The target is an EthD domain-containing protein from Lipomycetaceae.

Target sequence: MSTQGLVRVVVMARRKAGLSLEEFQHYLKNNHGPLVAPWLKRYGVVGYVQHHKRQAFSRDGSAPEARGLGDFDSLADFYVPSYEAFQKAFEDPEYFEKVKPDEEKILDMDSVMIVVGVNEPII

Starting minibinder: MSELEREVEEVLREASPEDRRKFARAYRIIRRARAAGRLEEARVQVFQIAMSLPQRETLVLYRLMR

The predicted pose of the binder on its target:
């Protein structure tokens, strides 16, 4: 799938206290992702990619500092024709009835950070 | 008073202290951005705040963004 001409929405969050990283990643891949994918597709999301962190280091090789760029447990990419289209999905009662409760089960919702941009492919 | 204005007053009256603070912050961002003709620049910031709010507060904010 080409991402040219699409908006890329990056959503980052920390996992809920008490979950191991392995438990969290397993749930995202096998439970959360499949739950939310049909809902995302109905709203024109053309790509949904989970980034599963393996290792993170600062430039000097040390672990990243808390509250720095590496301070997330989940990073997901959403490719959409517009940010407004993405936001409309979150007005659907299904989000509040099914998706948000599942997010709240595994995410620290106060930690959510969102970046919106476009990809510029160099190669 | 518009229906949307009534809904805002209901949220400010009824929300928990924490949710009220988040809602009020987002509401101020929206009003400032709208007055400046820069509403689209505020959309992501409002969405980020709304992710930690209950349904009623969230939907009122999104309607204010329209």
């Amino acid at each position: 799938m080409s991402t040219q001409g699409l908006v890329r929405v990056v959503v980052m969050a920390r996992r809920k206290a008490g979950l191991s990283l392995e438990e969290f990643q397993h749930y995202l891949k096998n439970n959360h992702g499949p739950l939310v994918a049909p809902w995302l597709k109905r709203y024109g999301v053309v790509g949904y990619v989970q980034h599963h962190k393996r290792q993170a280091f600062s430039r000097d090789g040390s672990a990243p500092e808390a509250r720095g760029l590496g301070d997330f447990d989940s990073l997901a990419d959403f490719y959409v024709p517009s940010y407004e289209a993405f936001q409309k999905a979150f007005e659907d009662p299904e989000y509040f009835e099914k998706v948000k409760p599942d997010e709240e089960k595994i995410l620290d919702m106060d930690s959510v950070m969102i970046v919106v941009g476009v990809n510029e492919p160099i190669i | 008073m518009s229906e949307l204005e009534r809904e805002v007053e209901e949220v400010l009256r009824e929300a928990s202290p924490e949710d009220r603070r988040k809602f009020a912050r987002a509401y101020r961002i929206i009003r400032r951005a709208r007055a400046a003709g820069r509403l689209e620049e505020a959309r992501v910031q409002v969405f980020q705040i709304a992710m930690s709010l209950p349904q009623r507060e969230t939907l009122v904010l999104y309607r204010l963004m329209r």

All structures and binding outcomes here are computed predictions, not measurements.

Problem: The starting design is the first template, and it serves until a mutant outperforms it. Its loop residue L53 makes a backbone hydrogen bond to target K100. What does L53N do?

Solution: The predicted loss is large, and the mutant has no reliable pose. Asparagine could make the same backbone bond, so leucine's side chain may help shape the loop.

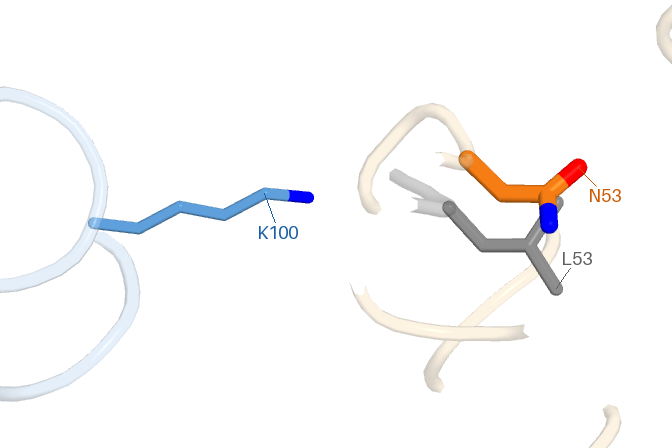
L53N near target K100, with the old side chain gray, the new one orange and target residues blue. In every panel, a dashed line is a polar contact in that particular model; the text follows the consensus of the predictions, so the two can differ.

Problem: Binder S52, in helix 3, rests against target M109. How does S52Q fare?

Solution: Predicted binding is essentially unchanged, and the template stays. Glutamine only grazes target M109 and D110, so its length seems to add little. Binder Q48 stops packing against target V112, and binder M51 loses its backbone bond to target K100.

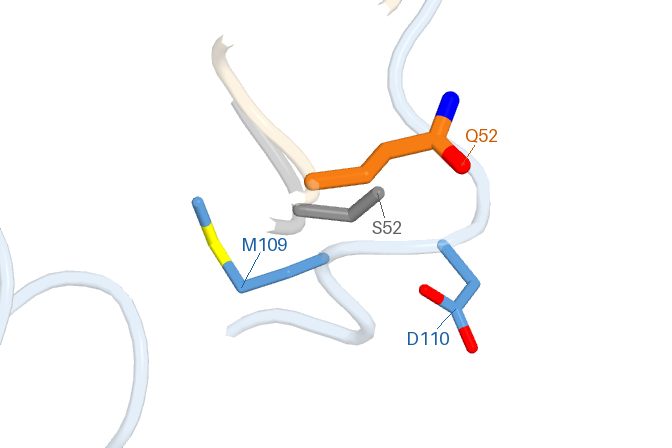
S52Q beside target M109 and D110.

Problem: Binder Q48, in helix 3, hydrogen-bonds to the backbone of target V112 and I114 and touches V112 and M113. What follows from Q48Y?

Solution: The mutant is expected to be a weaker binder, and its placement is uncertain. Tyrosine probably cannot reproduce the bonds that glutamine's amide makes with the target backbone.

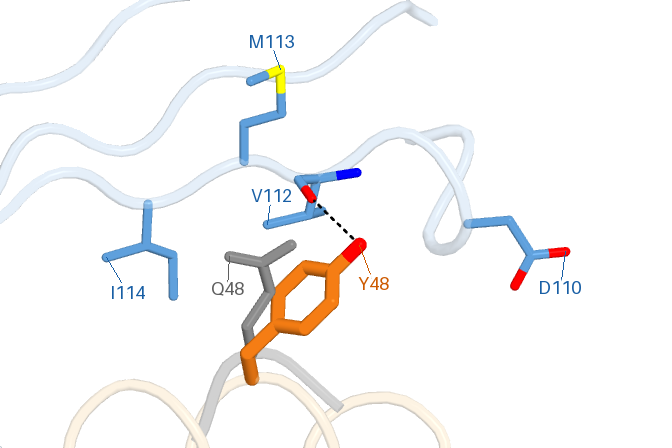
Q48Y with target D110, V112, M113 and I114.

Problem: Binder E18, in helix 2, sits near the like-charged target D110, while binder Y62, in helix 4, contacts target Q87, F90 and E91. What do E18V and Y62T do together?

Solution: They are predicted to impair binding, and no clear pose emerges. Losing the aromatic ring may outweigh any relief from charge repulsion, though neither substitution is tested alone.

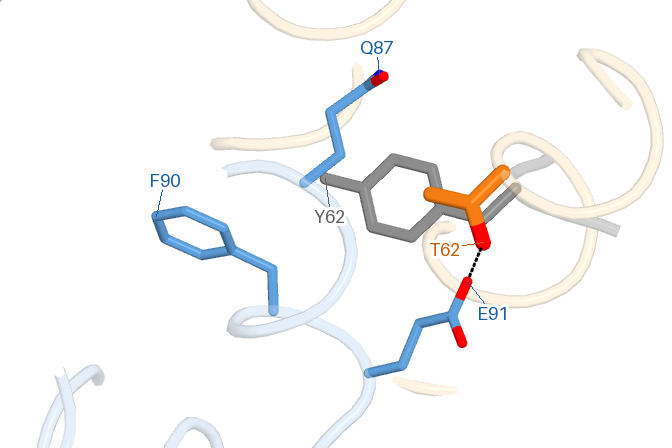
Y62T with target Q87, F90 and E91.

Problem: Binder A50, in helix 3, just brushes target K100. What is the effect of A50E?

Solution: This is a predicted loss, with no dependable structure. Despite the nearby lysine, a larger, charged side chain may be hard to accommodate here.

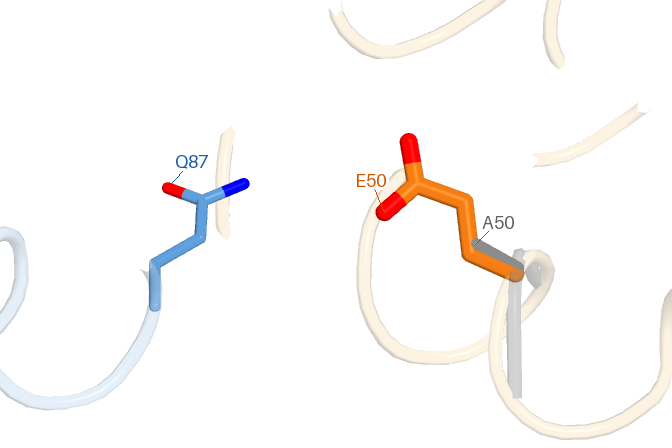
A50E shown with target Q87.

Problem: Binder R43, in helix 3, lies against target Y83 and Q87. What happens when R43D reverses its charge?

Solution: The substitution is predicted to improve binding and enters the template. D43 touches only target Y83. Binder Q48 loses its bond to target V112, and binder Y62 loses contact with target Q87. These contacts do not explain the gain.

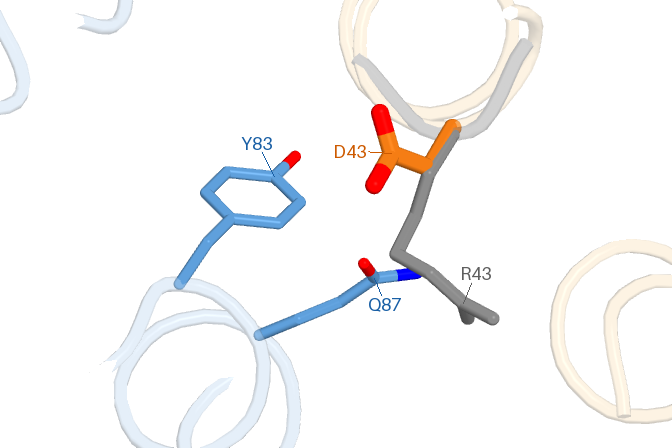
R43D beside target Y83 and Q87.

Problem: Binder M51, in helix 3, touches target F90 and makes a backbone bond to K100, which the binder's loop residue P54 only skims. How do M51I and P54H fare?

Solution: The pair is predicted to destabilize the complex greatly, leaving its geometry unresolved. Branched isoleucine may fit poorly where flexible methionine sat, or the loop may need proline's rigidity.

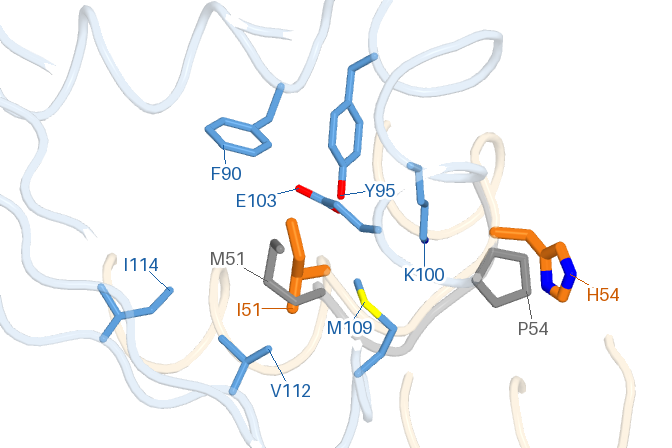
M51I and P54H amid target residues including F90, K100 and M109.

Problem: In binder helix 4, Q55 contacts target F96, and Y62 contacts target F90 and E91. What comes of Q55Y with Y62F?

Solution: A much weaker binder is expected, with no trustworthy pose. A ring at position 55 might crowd target F96, or the hydroxyl at 62 might matter; the two effects cannot be separated.

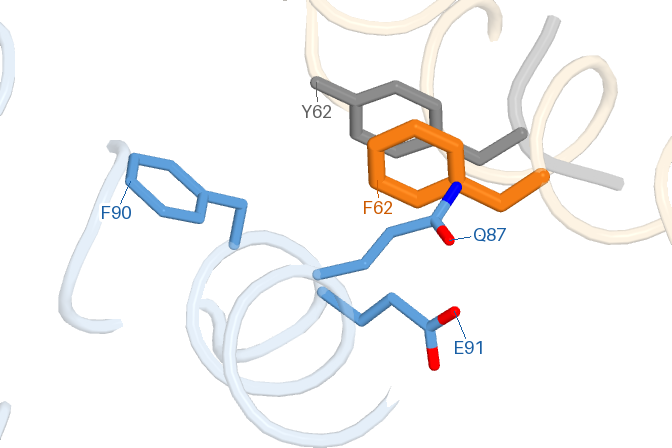
Y62F with target Q87, F90 and E91.

Problem: Binder Q48 touches target V112 and bonds to the I114 backbone, while binder L53 has its backbone bond to target K100. What do Q48R and L53M do?

Solution: They bring a large predicted loss, and the binder cannot be placed with confidence. Both positions have already fared poorly when changed singly, so either could be responsible.

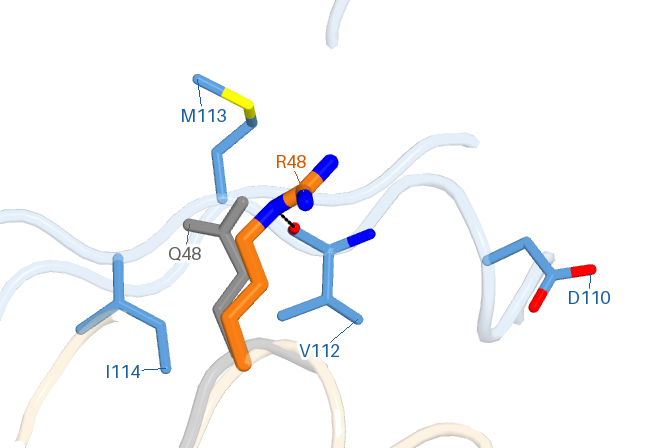
Q48R with target D110, V112, M113 and I114.

Problem: Binder T58, in helix 4, sits against target F96. How does T58M affect the complex?

Solution: It is predicted to destabilize it severely, and no reliable arrangement is found. Methionine often suits aromatic neighbours, but this spot may have room only for a short side chain.

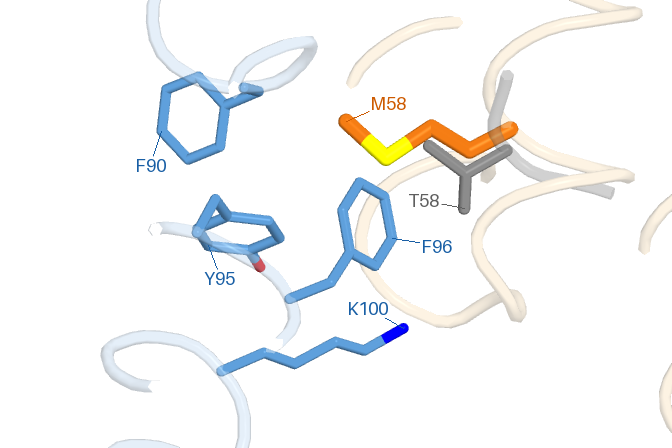
T58M with target F90, Y95, F96 and K100.

Problem: Binder D43 touches target Y83, and binder Q55 touches target F96. What results from D43R with Q55K?

Solution: The mutant is expected to bind more weakly. Both contacts persist and R43 also reaches target E84, but binder E40 now lies near that like charge, and binder M51 loses its bond to target K100. Undoing the favorable R43D is the likely cause.

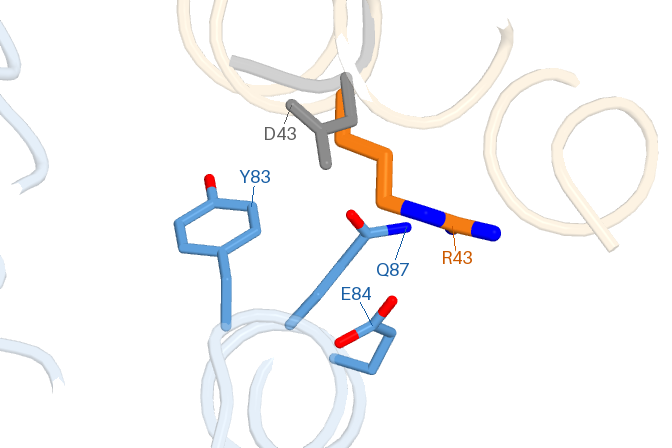
D43R with target Y83, E84 and Q87.

Problem: In the template, S52 contacts target D110, and Q55 contacts target F96. What results from S52A with Q55K?

Solution: This is a predicted gain, and both substitutions join the template. A52 touches target M109 and D110, K55 stays against target F96, and binder M51 gains contact with target M109. Alanine may favor the helix and snug nonpolar packing, although its contribution is not isolated.

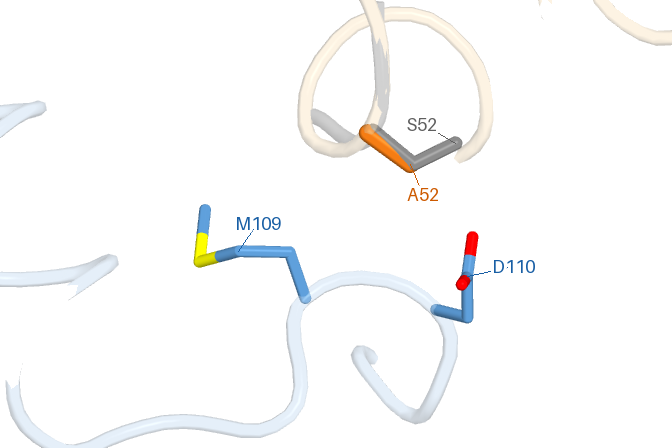
S52A beside target M109 and D110.

Problem: Binder V11, in helix 1, has no lasting target contact, whereas binder F47, in helix 3, nestles among target Y83, F86, F90 and I114. How do V11I and F47M fare?

Solution: Together they are predicted to stabilize the complex, and both are kept. M47 retains the same partners, I11 still lacks steady contact, and binder Y62 leaves target F90. Methionine may adapt better to this hydrophobic patch, or isoleucine may support the binder's fold.

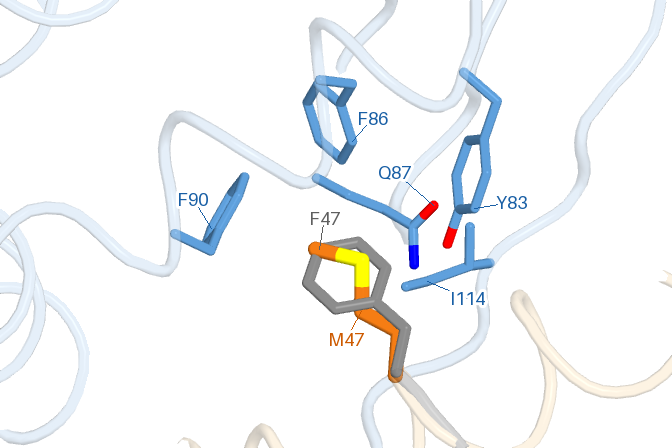
F47M with target Y83, F86, Q87, F90 and I114.

Problem: In binder helix 3, V44 contacts target Y83, I114 and V116, while Q48 touches target M113 and bonds to the I114 backbone. What do V44L and Q48M do?

Solution: They are predicted to impair binding sharply, with no settled pose. Methionine lacks the amide that makes the hydrogen bond, and leucine may be too bulky; either could contribute.

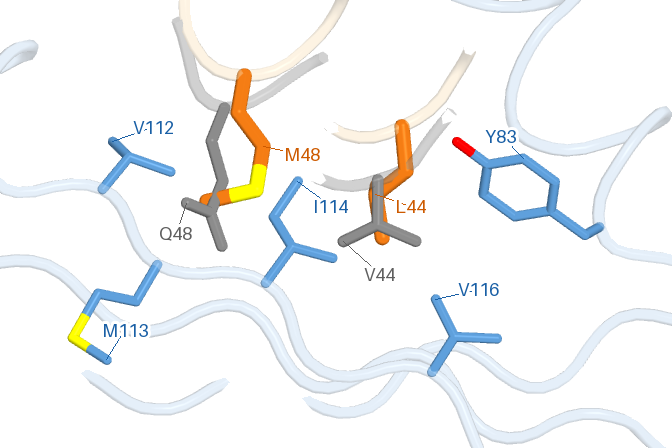
V44L and Q48M with target Y83, V112, M113, I114 and V116.

Problem: Binder K55 lies against target F96. What is the effect of K55S?

Solution: The predicted loss is large. Serine still touches target F96, but binder M51 and L59 lose their contacts with target F90 and E91, respectively. A longer side chain at 55 may help keep the surrounding interface seated.

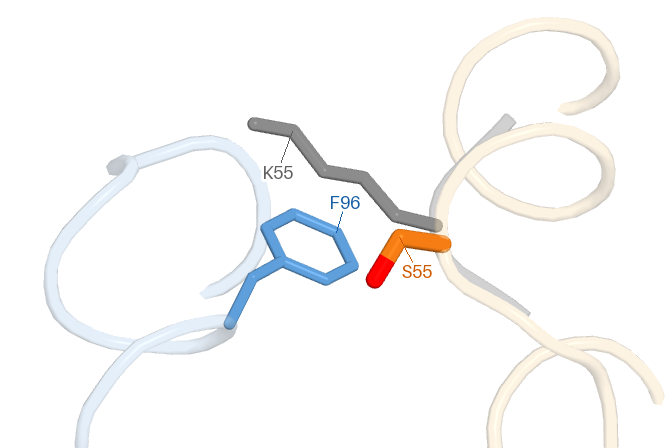
K55S beside target F96.

Problem: Binder M47 contacts target Y83, F86, F90 and I114, and binder L53 makes its backbone bond to target K100. What follows from M47T with L53F?

Solution: This mutant is expected to be a far weaker binder. T47 hydrogen-bonds to target Y83 and Q87 and touches I114, but gives up F86 and F90. F53 keeps the backbone bond, binder A52 loses target M109, and binder Y62 regains target F90. The new polar bonds probably cannot replace hydrophobic packing, though F53 may also carry a cost.

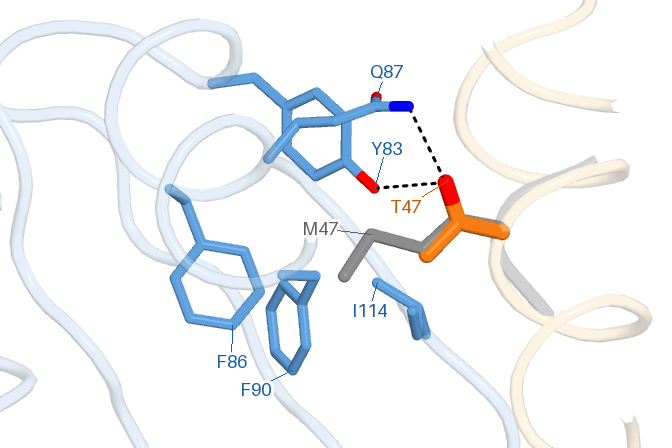
M47T with target Y83, F86, Q87, F90 and I114.

Problem: Binder M51 touches target F90, M109 and V112 and makes a backbone bond to K100; binder A52 touches target M109 and D110. How do M51R and A52P fare?

Solution: They are predicted to destabilize the complex strongly. R51 gains a salt bridge to target E103 but loses M109, while P52 touches only M109. Binder M47 and Y62 pick up target Q87 and F90, respectively. Proline may distort helix 3, and placing a charge among nonpolar residues may cost more than the salt bridge returns.

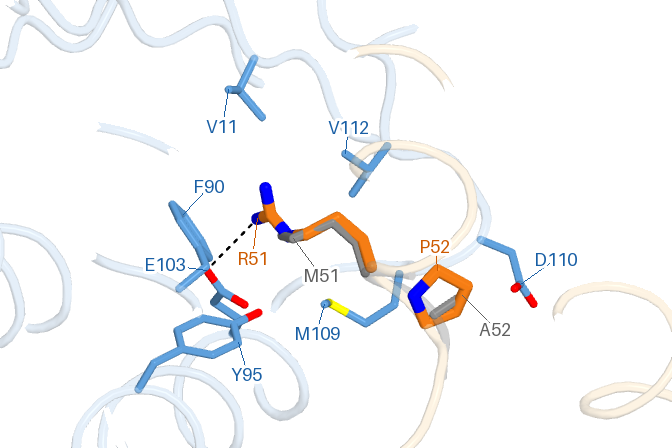
M51R and A52P amid target residues including F90, E103, M109 and D110.

Problem: Binder L53 has a backbone bond to target K100, and binder K55 rests on target F96. What do L53E and K55L do?

Solution: A large loss is predicted, and the binding mode is unclear. The loop may tolerate glutamate poorly, as it does asparagine, or branched leucine may fit target F96 less well than lysine.

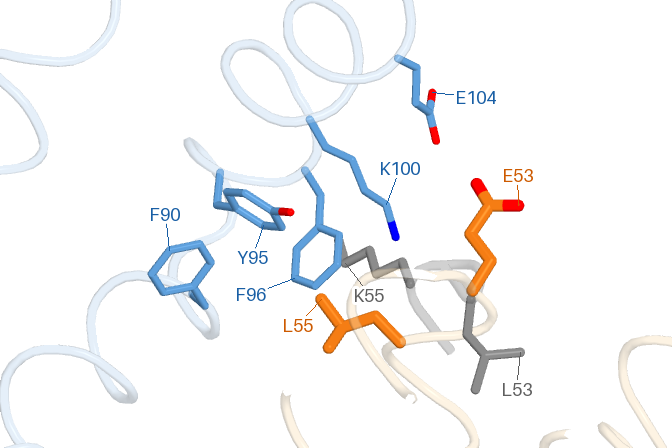
K55L and L53E, laid onto the template's pose, with target F90, Y95, F96, K100 and E104.

Problem: Binder V44 sits among target Y83, I114 and V116. What happens with V44F?

Solution: It is predicted to impair binding. The ring keeps those partners and adds target V9 and F86, and binder Y62 regains target F90. However, binder D43 and M47 lose target Y83, and binder M51 loses target F90. The extra bulk seems to displace its neighbours.

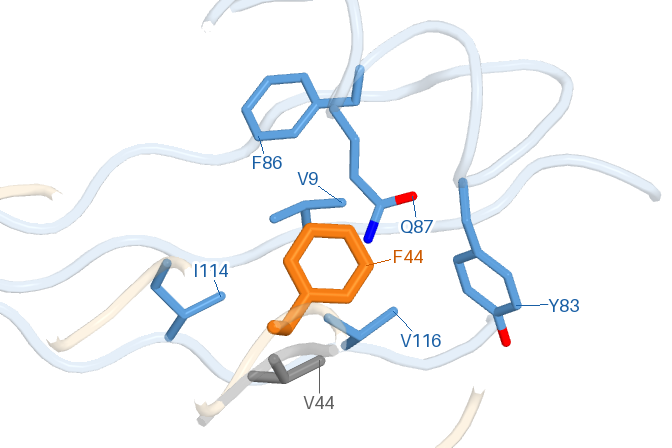
V44F with target V9, Y83, F86, Q87, I114 and V116.

The best design carries V11I, R43D, F47M, S52A and Q55K. It is expected to be a far stronger binder than the starting design, and its interface is modelled with confidence.

Final sequence: MSELEREVEEILREASPEDRRKFARAYRIIRRARAAGRLEEADVQVMQIAMALPKRETLVLYRLMR

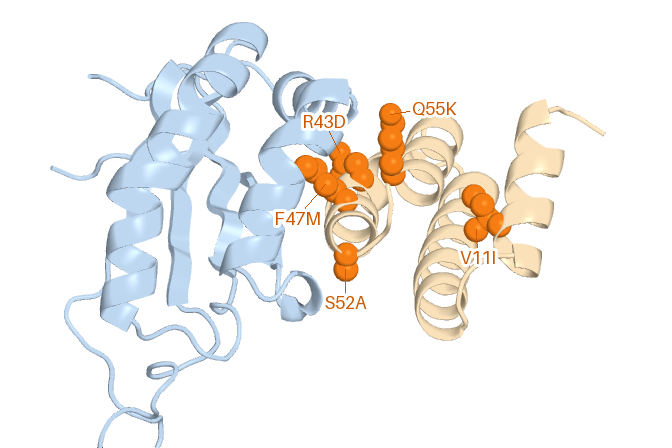
The final complex, with the target pale blue, the binder pale orange and side chains that differ from the start as orange spheres.

The predictions favor a binder whose helix 3 lays well-fitted nonpolar side chains across target Y83, F86, F90, M109 and I114: compact valine at 44, flexible methionine at 47 and 51, and small alanine at 52. Alongside them, they favor aspartate over arginine at 43, and glutamine at 48 to bond with the backbone of target I114.

Beyond that helix, they favor leucine at loop position 53, by target K100, and a long lysine at 55 with a short threonine at 58 against target F96. Binder L59, Y62 and R66 meet target E91, and binder K22 pairs with target D110, though none of these is varied alone. The gains involving M47, A52 and K55 all come from paired substitutions.

The predictions argue against extra bulk at 44 or 58, glutamate at 50, asparagine at 53, serine at 55 and loss of the amide at 48. Less directly, they disfavor threonine at 47, arginine at 51 and proline at 52. Preserving the existing hydrophobic fit appears to matter more than adding a hydrogen bond, a salt bridge or a larger ring.